# Fitting a minibinder to a Pseudomonas GNAT family protein

Our target is a GNAT family protein from Pseudomonas: MSAEMDVDSNLSGLHVPGFNLGSYVLRRIRSDDAQVVFAGLSNPQVIAHYGVSYESLEATAEQMRWYDWLLAEGVGIWWGIARQEDDHLIGACGFNDRQHEHHRIDLGYWLLPEYWGRGIMQAALSHILRYAFGHMGIHRVHADVEPENVASLHLLEKLGFAHEGTLRDVEYKDGRYISLHQLSLIRTDPAAIELIRPASG

And here is our starting design, a minibinder of 73 residues: HPELRELVDRYNEEAAALGLTRRQKKRWKNVAAYIYLEGLDAYRRNPGLSFEDVERAGNAVFEKFVAKVEAER

The predicted pose of the binder on its target:
């Protein structure tokens, strides 16, 4: 039953395709997700290696507007990861900073710690990478990852991302210099070809 | 509302001149999105709203961002 979905909350009329992950779903991020977005982006475990954080639910409005802005400007799309049974948000993943003339885009994601280690993000990223390569005309997907974020590096390696190099001490954060590994997946890489290959077809 | 677009373009230029770190640039993108979309919603709620009122609201948000950047130096 989908009679309870509010289709009138679309700010620009842009459509976010949905994906079924079994017990979870990828869907549009909505304004009523803000409490969970704040919970995630104020959680020390989540933000330890993430690029933004928020000190209040009120400040989180900037993040919520950014998700909408990506769609409005045509430079990205982020999905909410929600439980199928009650539509409760547990994380988000998506693409931003699209370079249209170069067919490339950046990847980002976060997940509430209670849901780590269950293969949820791997399944989510597989779906959205398939969409990027198969429907968005993207050739190159890029991510940067702190070396200490071993879980994220492992996840991206499982998805077939290649390590291109490390920007040494590129950022000053919390009294120390941090490096950023540069990873990419190219549409012609074996892993990407496998993602977009029709099933048994 | 071309004047709102021009306002945000001016903020983008001013933010670039601050010499932002990578993290501050990411925050700025979110703040800029907020200013723009809040301005559009304000016009939608009150079509007779003056640009001066929209500009004042945007300036307040931008000045708060600048103050936070300066405090982190």
């Amino acid at each position: 039953m989908s009679a309870e979905m509010d289709v009138d909350s679309n700010l620009s009329g842009l459509h976010v395709p949905g994906f079924n992950l079994g017990s979870y779903v990828l869907r549009r991020i909505r304004s009523d997700d803000a409490q969970v977005v704040f919970a995630g982006l104020s959680n020390p475990q989540v933000i330890a290696h993430y690029g933004v954080s928020y000190e209040s639910l009120e400040a989180t409005a900037e993040q919520m507007r950014w998700y909408d802005w990506l769609l409005a400007e045509g430079v990205g799309i982020w999905w909410g990861i929600a439980r199928q049974e009650d539509d409760h948000l547990i994380g988000a993943c998506g693409f931003n900073d699209r370079q249209h003339e170069h067919h490339r885009i950046d990847l980002g994601y976060w997940l509430l710690p209670e849901y780590w280690g269950r293969g949820i993000m791997q399944a989510a990223l597989s779906h959205i990478l398939r969409y990027a390569f198969g429907h968005m005309g993207i050739h190159r997907v890029h991510a940067d990852v702190e070396p200490e974020n071993v879980a994220s590096l492992h996840l991206l390696e499982k998805l077939g991302f290649a390590h291109e190099g490390t920007l040494r001490d590129v950022e000053y954060k919390d009294g120390r210099y941090i490096s950023l590994h540069q990873l990419s997946l190219i549409r012609t890489d074996p892993a990407a070809i496998e993602l977009i290959r029709p099933a048994s077809g | 509302h071309p004047e709102l677009r021009e306002l945000v373009d001016r903020y983008n230029e001013e933010a670039a001149a601050l010499g932002l770190t990578r993290r501050q640039k990411k925050r700025w993108k979110n703040v800029a999105a907020y200013i723009y979309l809040e301005g559009l919603d304000a016009y939608r709620r009150n079509p007779g709203l003056s640009f001066e009122d929209v500009e004042r609201a945007g300036n307040a948000v931008f000045e708060k961002f600048v103050a936070k950047v300066e405090a982190e130096r």

Let's get our bearings. On one side of the site, a target helix presents E62, R65, W66, D68 and W69. On the other, target strands carry D144, E171 and K173. The binder spans both with its second helix, and along the way its K29 pairs with D97 in a target loop.

Structures and outcomes here are computed, not measured: each change in binding reflects how a structure prediction model rates that variant's interface. At each step we apply one mutation to the running best and compare the two.

## The strands and the helix

We begin with R23A. The binder's R23 lies against target E171 and K173, forming a salt bridge with the first while sitting close to the positive charge of the second. The result is a predicted loss. Alanine still touches E171, but it probably offers too little, with neither the length to reach K173 nor a polar tip.

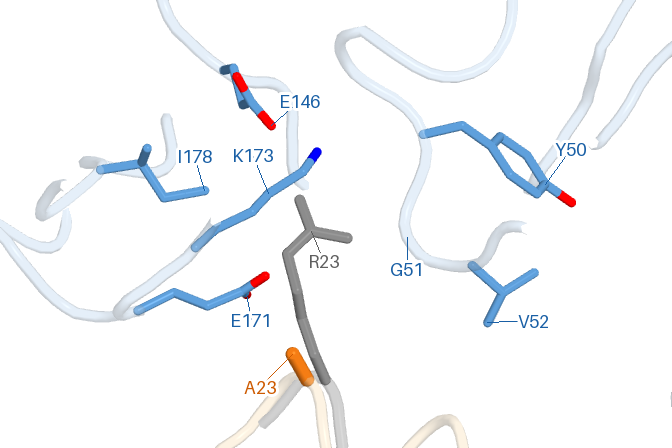
R23A near target E171 and K173, with the old side chain in gray, the new one in orange and target residues in blue. These views use one predicted model apiece and draw its polar contacts as dashes; the text goes by what most predictions agree on, which may be fewer bonds.

Over at the target helix, we try L37I. The leucine rests on target R65, D68 and W69. This variant ranks far lower. Isoleucine keeps R65 and W69 but gives up D68, and binder N30 comes away from target E62. Branching next to the backbone may fit this spot poorly.

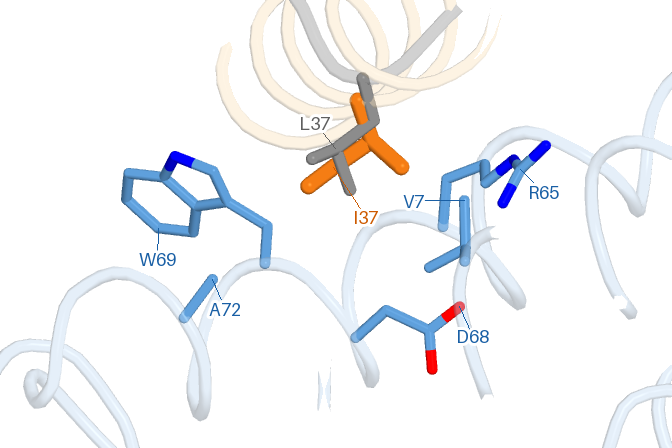
L37I beside target R65, D68 and W69.

One turn back comes A33V, at an alanine that sits against target W69. Predicted binding is much weaker. The model cannot place the binder with confidence, so we have no new contacts to read, but there may be no room for two more methyl groups.

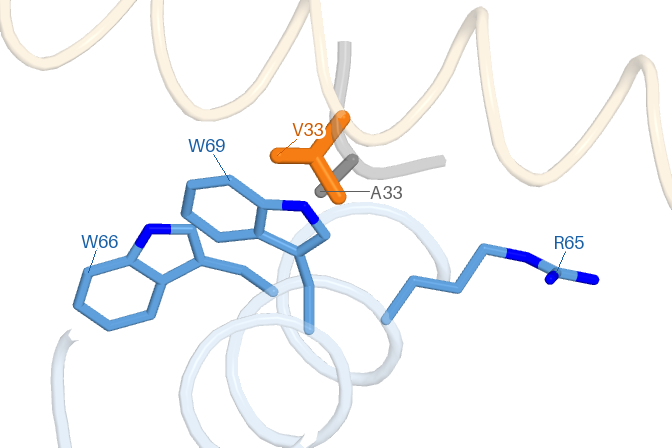
A33V with target R65, W66 and W69.

L37V returns us to the leucine lying across target R65, D68 and W69. We get a large predicted loss. Like isoleucine, valine holds R65 and W69 and misses D68. Both branch at the beta carbon and favor helices less than leucine does, so shape and helix stability could each contribute.

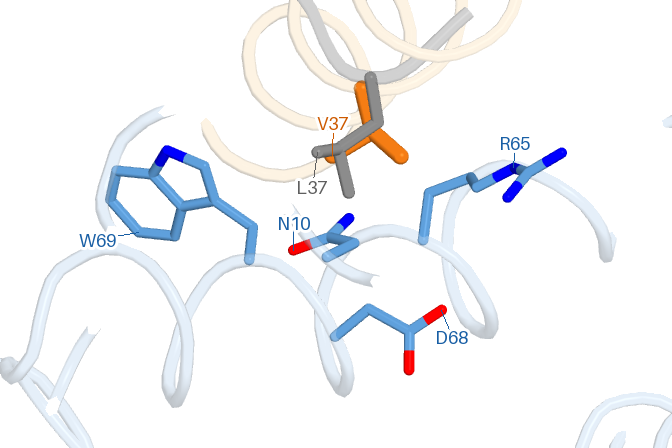
L37V alongside target R65, D68 and W69.

## Around target D144 and E171

The next step is R22Q. Binder R22 makes a salt bridge to target D144 and leans on V170 and E171. With glutamine, the design ranks far lower, and no reliable arrangement emerges. A neutral amide is presumably a poor substitute for the charge facing D144.

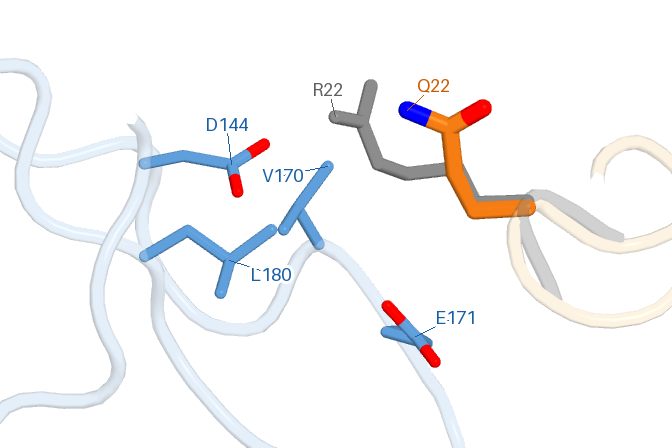
R22Q, laid onto the earlier design's pose, with target D144, V170 and E171.

What about R22S, which gives that partner of target D144 a small hydroxyl side chain? Again the predicted loss is large, and the binder's position is uncertain. Together, these mutations suggest that the position needs arginine's charge, its reach, or both.

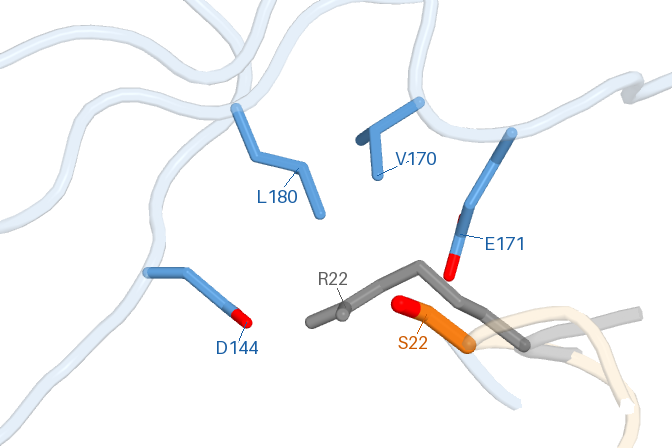
R22S near target D144, V170 and E171.

Next door, R23F puts an aromatic ring in place of the arginine touching target E171 and K173. Predicted binding falls sharply. Without a trustworthy pose, contacts cannot tell us why, though removing the like charge near K173 is apparently not enough.

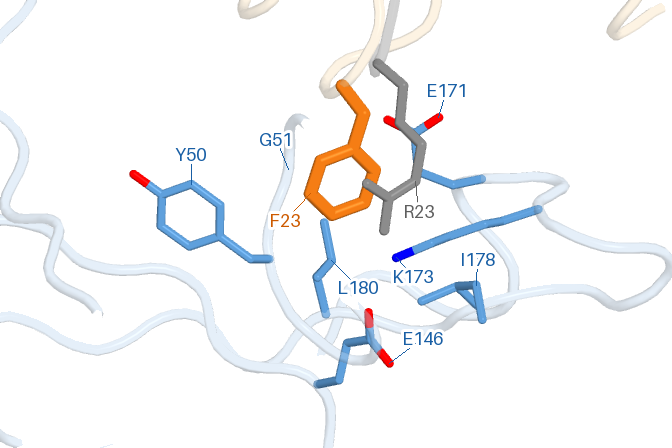
R23F among target Y50, E146, E171 and K173.

R23E reverses the charge of that same arginine, between its salt-bridge partner E171 and the target's K173. This one ranks lower. The glutamate touches target G51 and there is a backbone hydrogen bond to E171, but two negative charges are now neighbors. We have probably traded one repulsion for another while losing the salt bridge.

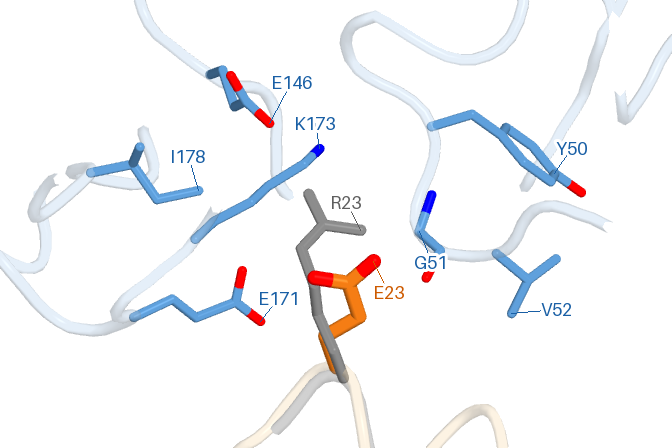
R23E with target G51, E171 and K173.

## Along the target helix

Still working from the starting design, we come to Y34Q. The tyrosine covers target A61, E62 and R65. Glutamine brings a large predicted loss and leaves the docking unresolved. The broad ring plausibly supplies a surface that a slim, flexible amide cannot.

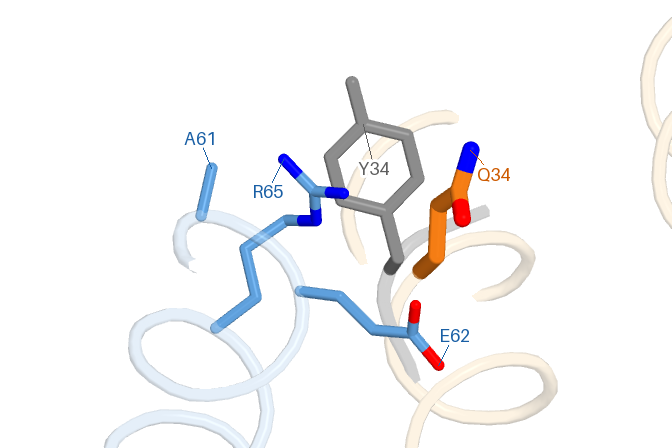
Y34Q beside target A61, E62 and R65.

V31Q changes a binder residue that only grazes target E62. The variant ranks far lower, with no dependable placement. So slight a contact doesn't explain the result; perhaps valine matters to the binder's own fold.

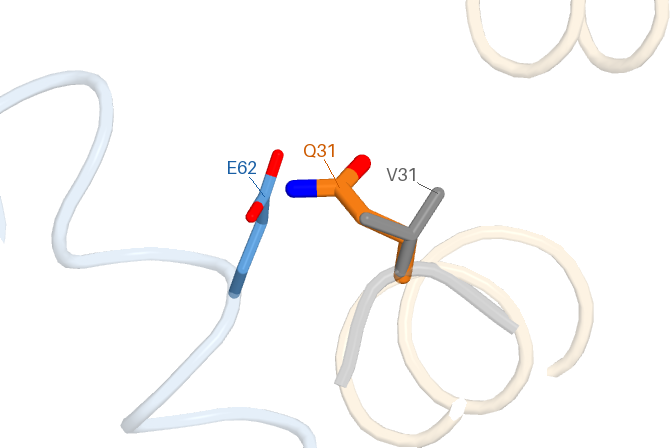
V31Q, superimposed on the earlier design's pose, near target E62.

With A33I, we offer target W69 a larger hydrophobic neighbor than the alanine it touches now. Predicted binding is far weaker, and the model settles on no convincing complex. As with valine, crowding is a reasonable guess.

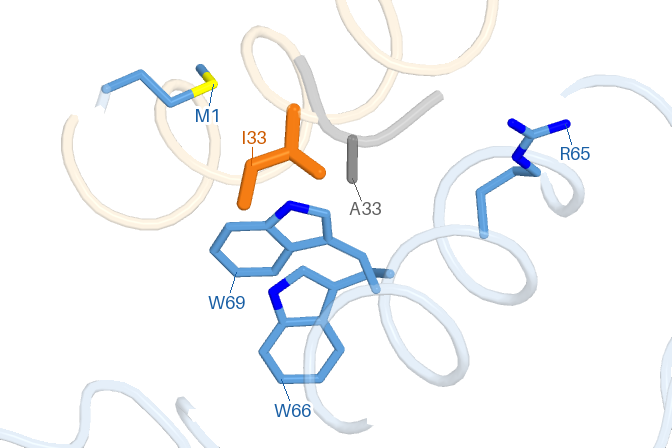
A33I next to target R65, W66 and W69.

A33E puts an acid at that same contact with target W69, in the neighborhood of R65. This too is a large predicted loss, with the pose in doubt. Hydrophobic and charged replacements fare alike here, which points toward size as the problem.

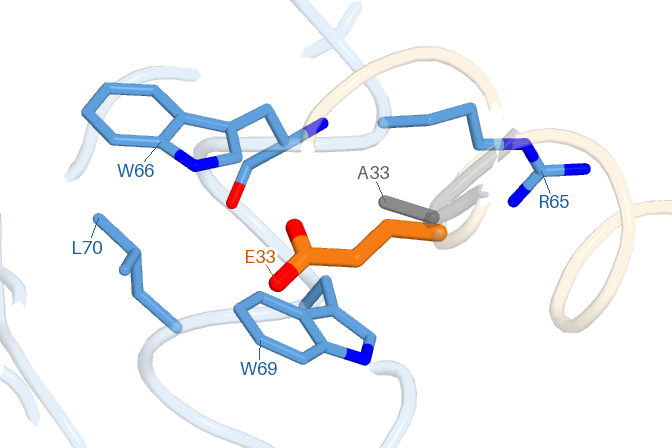
A33E, overlaid on the earlier design's pose, with target R65, W66 and W69.

Now take E38Y. Binder E38, like binder D41, forms a salt bridge with target R65. The tyrosine version ranks far below the running best. We get no credible geometry, but the likely lesson is that a ring cannot stand in for this charge pair.

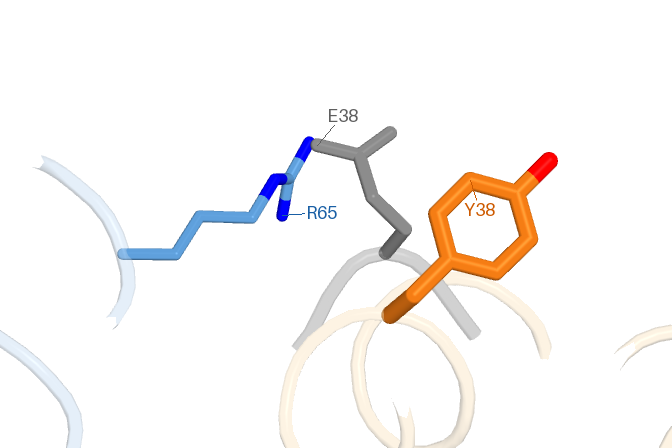
E38Y and target R65.

## The loops bordering the site

R23Y brings a phenol to the position where arginine meets target E171 and K173. Here we see a predicted gain, and this becomes the running best.

The binder shifts its pose. Y23 nestles against target Y50, G51, E171, K173 and L180, with a hydrogen bond to E146 and a backbone hydrogen bond to E171. Binder T21 gains a hydrogen bond to target E171, binder R22 gains a backbone one, and binder K29 now also presses against target D97.

Remember that phenylalanine ranks far lower, and it lacks only the hydroxyl. That suggests the bond to E146 anchors the ring, although the whole shifted interface may contribute.

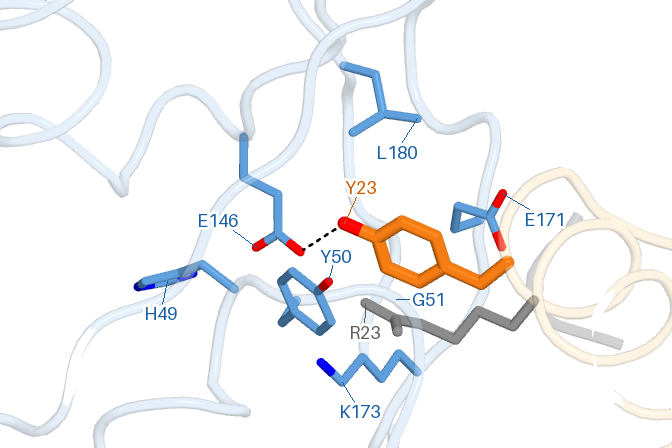
R23Y among target Y50, G51, E146, E171, K173 and L180.

Carrying Y23 forward, we try N30P. The asparagine hydrogen-bonds to target Y54 and Q63 and lies against E62 and W66. Predicted binding is stronger, so the mutation joins the running best.

Proline keeps the contacts with E62 and W66 but loses the hydrogen bonds. Elsewhere, binder Y23 adds packing against target E146, while binder L37 loses target D68. These contacts don't readily explain a gain, and proline usually disrupts helices. Its rigid ring might set a local shape that suits the site. Notice, too, that losing D68 is tolerated here, so that contact alone is unlikely to explain the results at position 37.

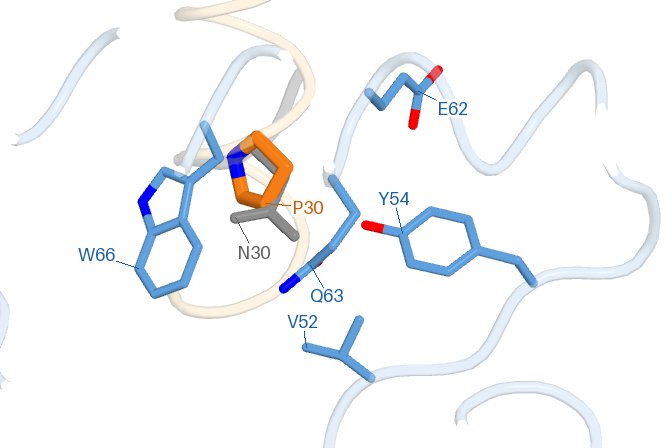
N30P with target Y54, E62, Q63 and W66.

## The whole interface

The best design overall carries R23Y and N30P and ranks far higher than the start, with a confidently predicted interface: HPELRELVDRYNEEAAALGLTRYQKKRWKPVAAYIYLEGLDAYRRNPGLSFEDVERAGNAVFEKFVAKVEAER

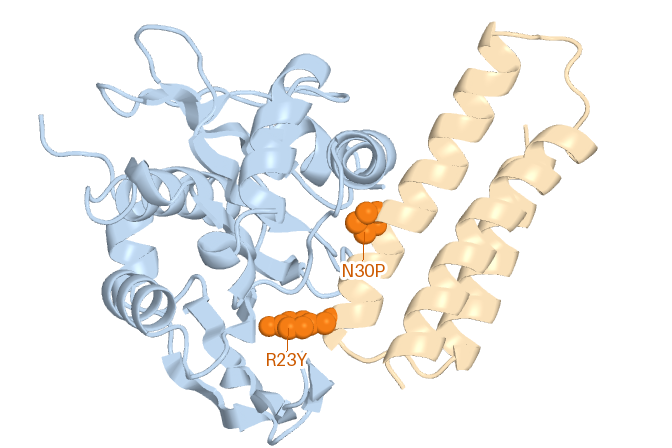
The final complex, with the target in pale blue, the binder in pale orange and the side chains changed by R23Y and N30P as orange spheres.

So what does this target want? At its strands, the predictions favor positive binder side chains facing D144, supplied in the final model by R22 and K26. They favor tyrosine at binder position 23, packing its ring while hydrogen-bonding to target E146, and hydrogen bonds from binder positions 21 to 23 to target E171. Binder K29 keeps its salt bridge to target D97.

Along the target helix, they favor proline over asparagine at binder position 30, a small alanine at 33 against target W66 and W69, a broad tyrosine at 34, and leucine at 37. Acids at binder positions 38 and 41 pair with target R65.

As for what to avoid in the binder, the predictions argue against shorter, neutral residues at 22; alanine, glutamate or phenylalanine at 23; glutamine at 31 or 34; added bulk at 33; beta-branching at 37; and exchanging the acid at 38 for tyrosine.